The target was the transcription elongation factor 1 homolog from Protostomia.

Target sequence: MGRRRSKRKPPPKRKNIEPLETQFNCPFCNHERSCEVKMDRQRNTGRITCRVCLEDFQTAINYLSEAIDVYSDWIDACESANQ

Starting nanobody, numbered sequentially along the chain: QVQLQESGGGLVQSGGSLRLSCAASRNISDFSFMGWYRQAPGNQRELVASIYRAGIIDYVDSVKGRFTISRDIAENTVYLQMNSLNPEDTAVYYCKGRRMSGSSISDYWGKGTQVTVSS

Structure prediction before any mutation:
């Protein structure tokens, strides 16, 4: 009598704990933790968007780049544009 | 060029209501946010209420429950409904819009509309 093979149920998904460095304060509307970074490593671009005021920024990234680097580039661009 | 024009101010008795309008010369969806500020004689201009592009709204504590900010995108107009007015609400009310182009910030202000609340 053969043993019936069953598909193993994956373990319960852990509660998502967001890293501190993936949500940032908006430099334009000042809402806390309103900005999120998306990294497109296939196109070597990072995009940050505020969910409150919908302002965004895009910058070039490389394989060493992290979300904080995209945010820092945005802050630098804002400082340069508003001197 | 962006222009903001306030209207709806006037004299009203304590406990009364007024509705302010701010007409914009361009699509108000282009602003990161728009808002109402007020300035009483001898005071600094202070924020009253803001409405952000995504529809989120903030109020200063002293007006919560009495004032309502809203917008009509089709009419390019932002409103401030002011209820239960008291003499401390007496001020010139200014409309503000913040717009971005690239990473450059541009702030636009209306000329203001006087609100006077008598006791």
């Amino acid at each position: 009598m053969g043993r019936r093979r069953s598909k193993r149920k994956p373990p319960p998904k852990r509660k998502n704990i967001e890293p501190l460095e993936t949500q940032f304060n908006c430099p334009f509307c000042n809402h806390e933790r309103s900005c999120e970074v998306k990294m497109d490593r296939q196109r070597n671009t990072g995009r940050i968007t505020c969910r409150v005021c919908l302002e965004d920024f895009q910058t070039a990234i490389n394989y060493l780049s992290e979300a904080i680097d995209v945010y820092s580039d945005w802050i630098d661009a804002c400082e340069s544009a508003n001197q | 060029q962006v222009q903001l024009q306030e209207s709806g101010g006037g004299l009203v008795q304590s406990g009364g209501s007024l509705r302010l309008s701010c007409a914009a010369s361009r699509n108000i969806s282009d602003f990161s946010f728009m808002g109402w500020y007020r300035q009483a004689p001898g005071n600094q201009r202070e924020l009253v209420a803001s409405i952000y592009r995504a529809g989120i709204i903030d109020y200063v504590d002293s007006v919560k429950g009495r004032f309502t900010i809203s917008r009509d995108i089709a009419e390019n107009t932002v409103y401030l409904q002011m209820n239960s007015l008291n003499p401390e609400d007496t001020a010139v009310y200014y409309c503000k819009g913040r717009r971005m182009s690239g990473s450059s910030i541009s702030d636009y202000w209306g000329k203001g509309t006087q609100v006077t609340v008598s006791s």

All structures and binding effects described here, however plausible, were computed rather than measured.

## Candidate 1: S104T

In the presence of S104T, predicted binding appeared unaffected, and the starting design remained the baseline. S104, in the binder's CDR3, had hydrogen-bonded to the backbone of target A81. Threonine only grazed A81 and N82, suggesting that this bond was dispensable.

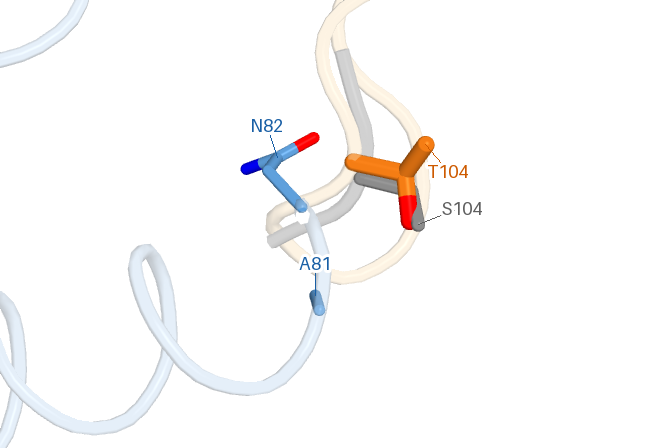
S104T beside target A81 and N82, with the old side chain gray, the new one orange and target residues blue. Each close-up shows one of several predicted models, with close polar atoms joined by dashes; the description keeps to bonds found in a majority of the models.

## Candidate 2: S104G

The predicted effect of S104G on binding was unfavorable. Glycine removed the side chain next to target A81, and no reliable binding pose emerged. Since threonine had lost the hydrogen bond without penalty, added loop flexibility was a likelier cause.

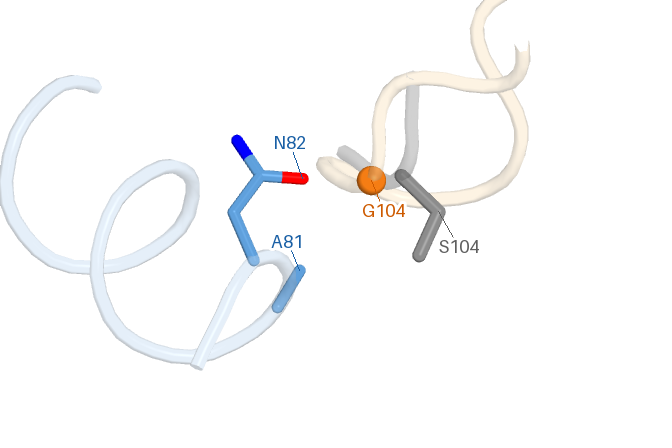
S104G near target A81 and N82.

## Candidate 3: I56T

With I56T, modelled affinity fell sharply. I56, in CDR2, had rested against target V52, but the variant could not be placed with confidence. Threonine's hydroxyl was probably a poor partner for that nonpolar side chain.

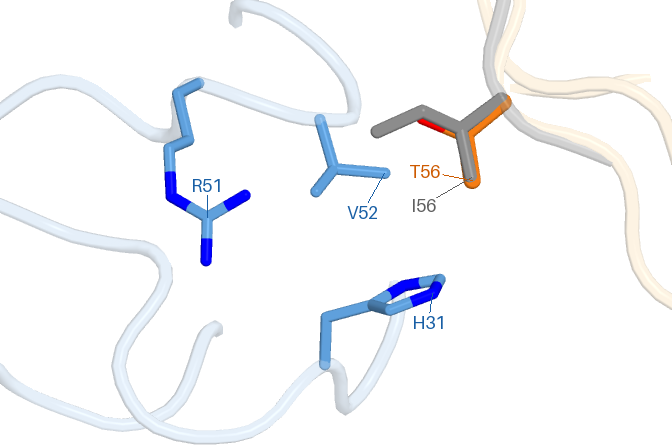
I56T overlaid on the earlier pose, with target H31, R51 and V52.

## Candidate 4: S32V

The binder bearing S32V was predicted to underperform the baseline by a wide margin. S32, in CDR1, had lain against target C53 and E55 and hydrogen-bonded to E55. Valine, bulkier and unable to form that bond, gave no dependable model of the complex.

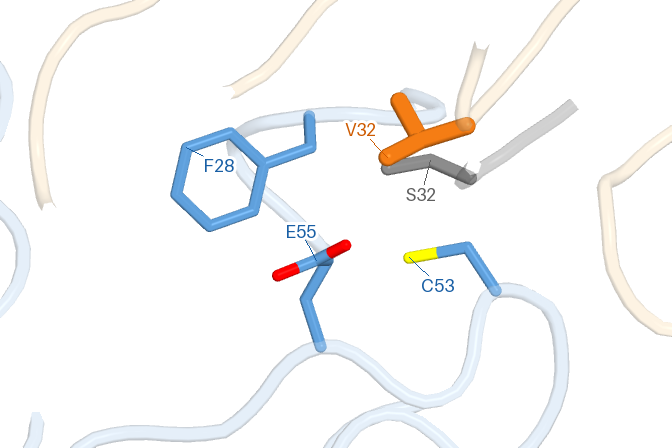
S32V near target F28, C53 and E55.

## Candidate 5: Y52A+S104V

Y52A+S104V severely hurt predicted binding and left the pose uncertain. The aromatic ring of Y52, in CDR2, had covered target C29, H31 and V52, a surface too broad for alanine. Valine also removed the hydroxyl at binder position 104, so the loss could not be assigned to either mutation.

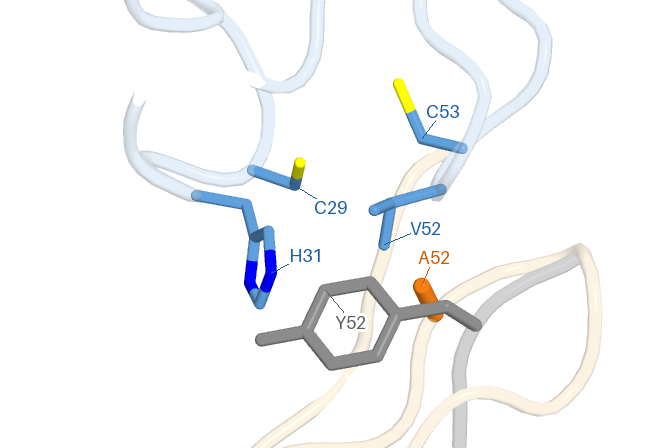
Y52A near target C29, H31, V52 and C53.

## Candidate 6: A54I+I56L

For A54I+I56L, computed binding deteriorated greatly, with no credible pose. A54, in CDR2, had contacted target V52 and L54 and shared a backbone-to-backbone hydrogen bond with V52. Isoleucine may have crowded this close approach, or leucine at position 56 may have fitted V52 poorly.

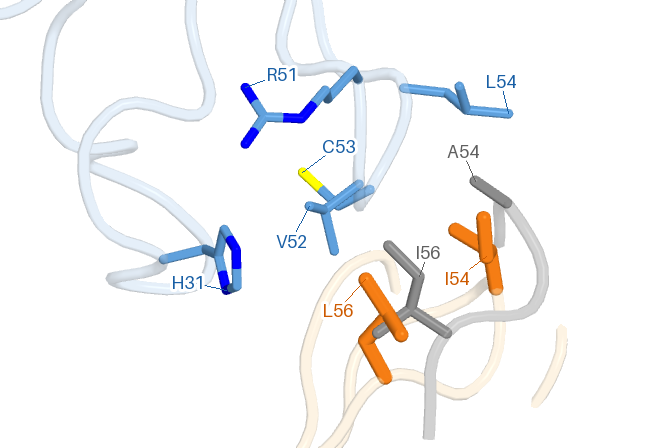
A54I+I56L near target H31, R51, V52, C53 and L54.

## Candidate 7: Y52F+S103F

In the presence of Y52F+S103F, predicted binding appeared about the same, and neither mutation was kept. F52 retained the contacts with target C29, H31 and V52, suggesting that the ring mattered more than the hydroxyl. In CDR3, F103 preserved serine's contact with target C78 and backbone hydrogen bond to N82, and also reached F57, W74 and A77. The wider hydrophobic contact brought the pair no net gain.

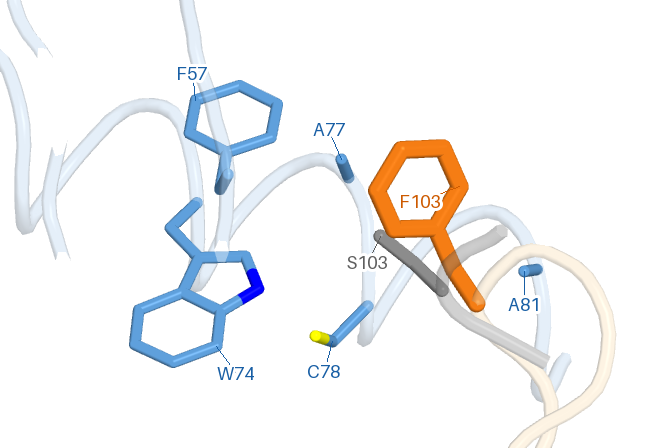
S103F among target F57, W74, A77, C78 and A81.

## Candidate 8: S32I+S103R

S32I+S103R had an unfavorable effect on predicted binding, and the pose was unresolved. Isoleucine, like valine, lacked the hydroxyl that S32 had offered target E55. Arginine introduced a charge near the largely nonpolar patch around target C78, but its contribution was not isolated.

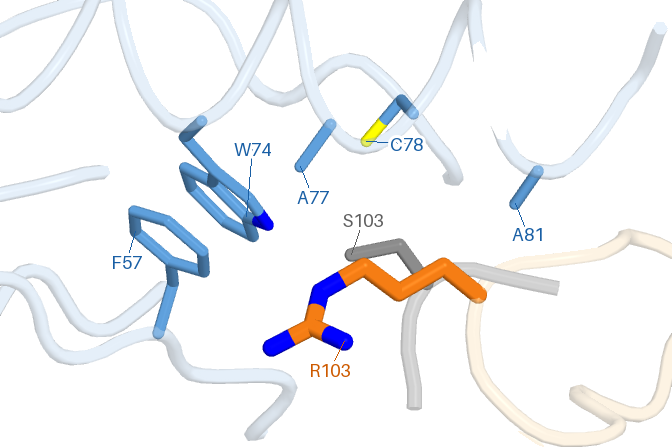
S103R near target F57, W74, A77, C78 and A81.

## Candidate 9: R53V+S104G

Where R53V+S104G was introduced, expected affinity dropped steeply and no trustworthy pose remained. R53, in CDR2, had formed a salt bridge with target E55, hydrogen-bonded to the C53 backbone and lain along C53 and L54. Valine could supply neither polar interaction, which probably compounded the penalty seen with S104G alone.

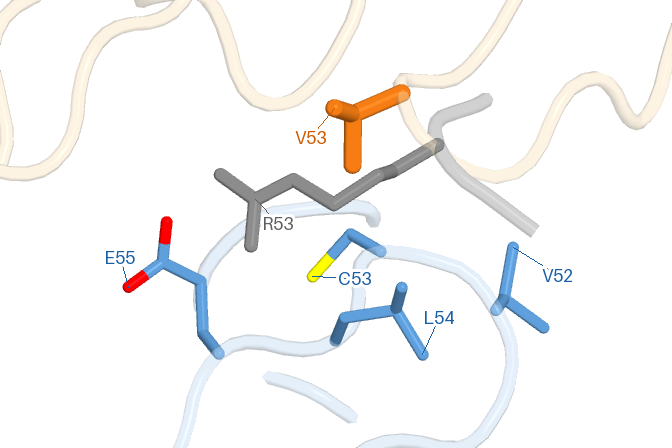
R53V near target V52, C53, L54 and E55.

## Candidate 10: I56V+S104R

The binder bearing I56V+S104R outperformed the baseline in the predictions and replaced it, carrying both mutations forward. V56 still touched target V52, and R104 hydrogen-bonded to the A81 backbone as serine had. These unchanged contacts did not explain the gain, and neither mutation was tested alone. Valine resembles threonine in shape, however, supporting the inference that I56T had suffered from its polarity.

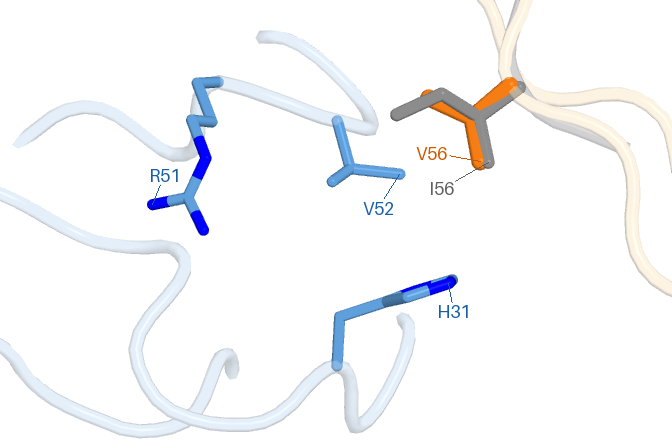
I56V near target H31, R51 and V52.

## Candidate 11: S32E

S32E was predicted to hurt binding badly relative to the new baseline, and no convincing pose was found. A small hydrogen-bond donor beside target E55 had become a longer, negatively charged residue, probably causing both repulsion and crowding.

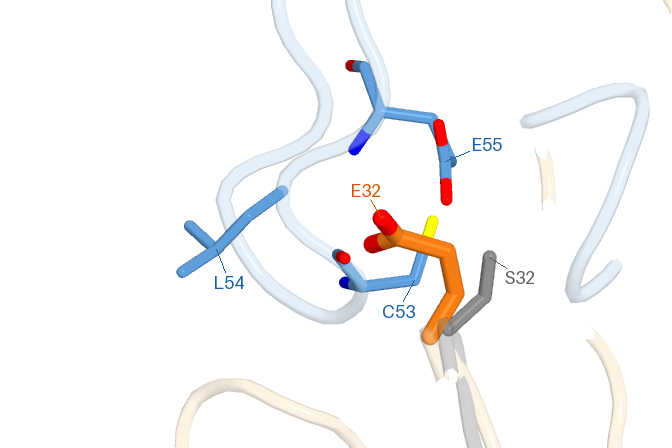
S32E overlaid on the earlier pose, with target C53, L54 and E55.

## Candidate 12: S32Y

With S32Y, modelled binding deteriorated markedly and the binder's placement became uncertain. Tyrosine retained a hydroxyl, but at the far end of a large ring. The space against target C53 and E55 apparently favored serine's small size as well as its polarity.

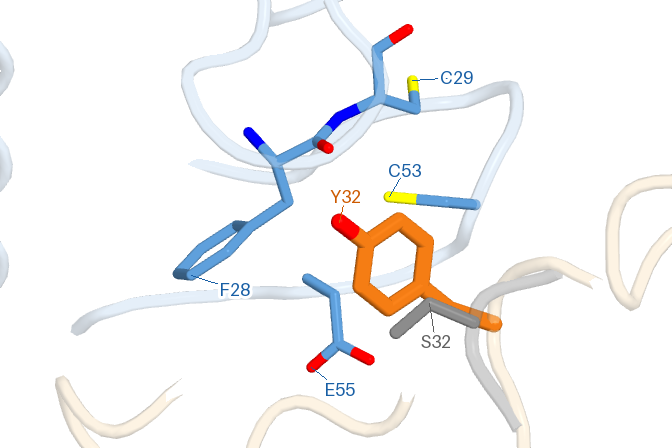
S32Y overlaid on the earlier pose, with target F28, C29, C53 and E55.

## Candidate 13: R53I

In the presence of R53I, predicted binding appeared greatly diminished, without a reliable pose. In this baseline, R53 had contacted target C53 and L54 and paired with E55. Isoleucine offered nonpolar surface but neither the reach nor the charge for a salt bridge, the likely reason for the loss.

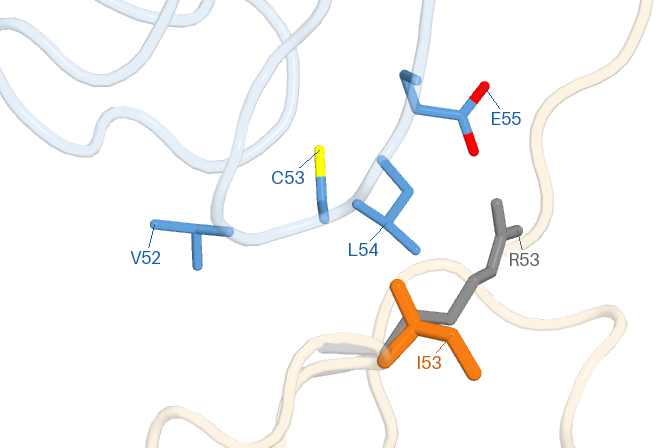
R53I near target V52, C53, L54 and E55.

## Candidate 14: A54M+I105S

The computed effect of A54M+I105S was strongly unfavorable, and the complex could not be modelled confidently. Methionine added bulk where A54 had closely approached target V52. In CDR3, I105 had contacted target F28 and N82, with a backbone hydrogen bond to N82, and serine removed most of its nonpolar surface. Either mutation could have been responsible.

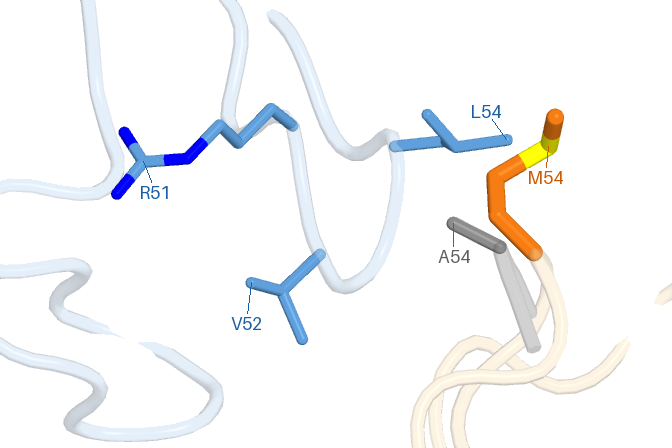
A54M overlaid on the earlier pose, with target R51, V52 and L54.

## Candidate 15: F33N+D58Q

With F33N+D58Q, predicted affinity fell far below the baseline, and no pose was well supported. F33, in CDR1, had pressed against target C29, while D58, in CDR2, had hydrogen-bonded to target H31. Losing the aromatic ring, exchanging the acid for a longer neutral amide, or both may have disrupted contact with this target loop.

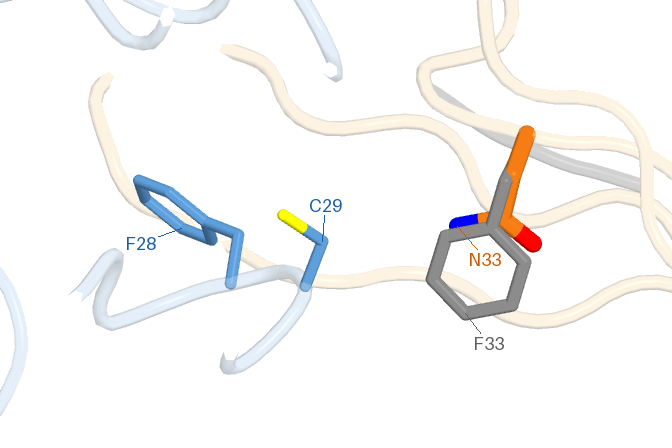
F33N near target F28 and C29.

## Candidate 16: R53I+I105T

The binder bearing R53I+I105T was predicted to fare much worse than the baseline and lacked a dependable pose. Isoleucine again removed the charge facing target E55, while threonine put a polar group near target F28. Because R53I alone had caused a large loss, the pair revealed little about I105T.

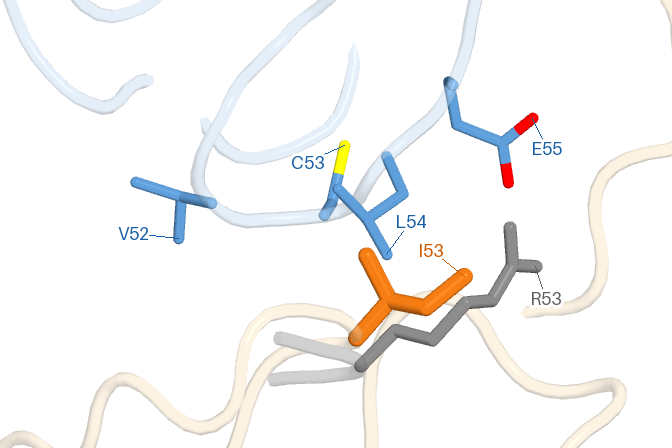
R53I overlaid on the earlier pose, with target V52, C53, L54 and E55.

## Candidate 17: M100I

M100I helped predicted binding greatly and was carried into the baseline. At this CDR3 position, isoleucine touched target F28 and E55, just as methionine had, so the contacts alone did not account for the gain. The branched, less flexible side chain may have fitted F28 more snugly or steadied the loop.

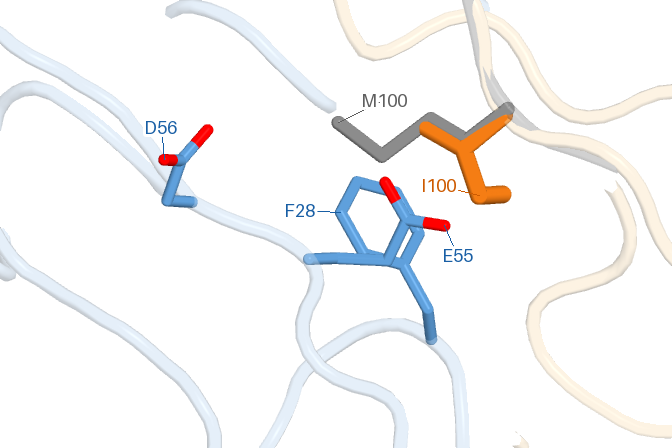
M100I near target F28, E55 and D56.

## Candidate 18: S32Y+S103H

For S32Y+S103H, computed binding deteriorated sharply against the updated baseline, leaving no credible pose. Tyrosine again displaced the serine that had bonded to target E55, and histidine placed a polar ring near target C78. The earlier S32Y result was enough to explain the loss, so the effect of S103H remained unknown.

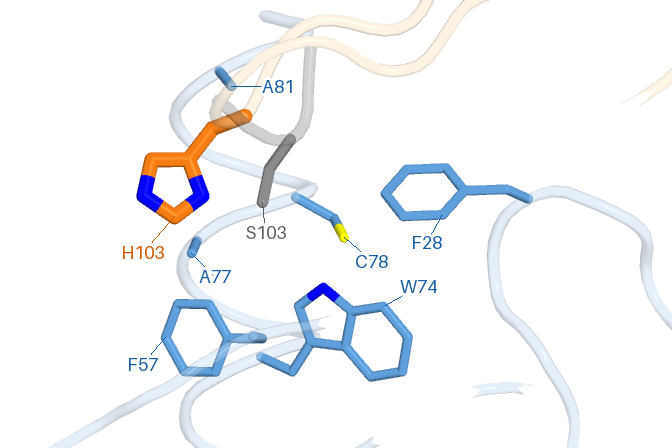
S103H overlaid on the earlier pose, with target F28, F57, W74, A77, C78 and A81.

## Final design and target preferences

The best design was candidate 17, carrying I56V+M100I+S104R. Its predicted binding was far better than that of the starting nanobody, and its interface was modelled with moderate confidence.

Final sequence: QVQLQESGGGLVQSGGSLRLSCAASRNISDFSFMGWYRQAPGNQRELVASIYRAGVIDYVDSVKGRFTISRDIAENTVYLQMNSLNPEDTAVYYCKGRRISGSRISDYWGKGTQVTVSS

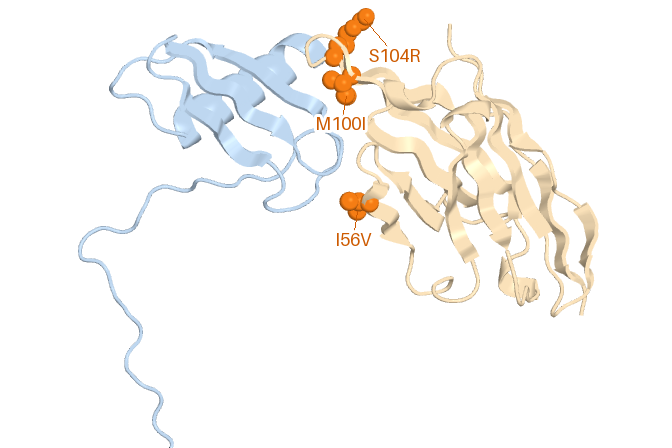
The final complex, with the target pale blue, the binder pale orange and the side chains that differ from the start as orange spheres.

Around target C53 and E55, the predictions favored a small hydroxyl-bearing residue at binder position 32 and a long, positive side chain at 53. Beside target V52, they favored a branched hydrophobic residue at 56, and against F28, isoleucine at 100, the clearest single gain.

Evidence from paired mutations was less direct, but supported an aromatic ring at binder position 52, a small residue at 54, and retention of F33, D58 and I105. Binder R98, hydrogen-bonded to the target F28 backbone, was never varied. Positions 103 and 104, facing the target's helix, seemed more permissive, although R104 made no notable contact in the final model.

The predictions argued against bulk or negative charge at binder position 32, an uncharged branched residue at 53, a polar residue such as threonine at 56, and glycine at 104.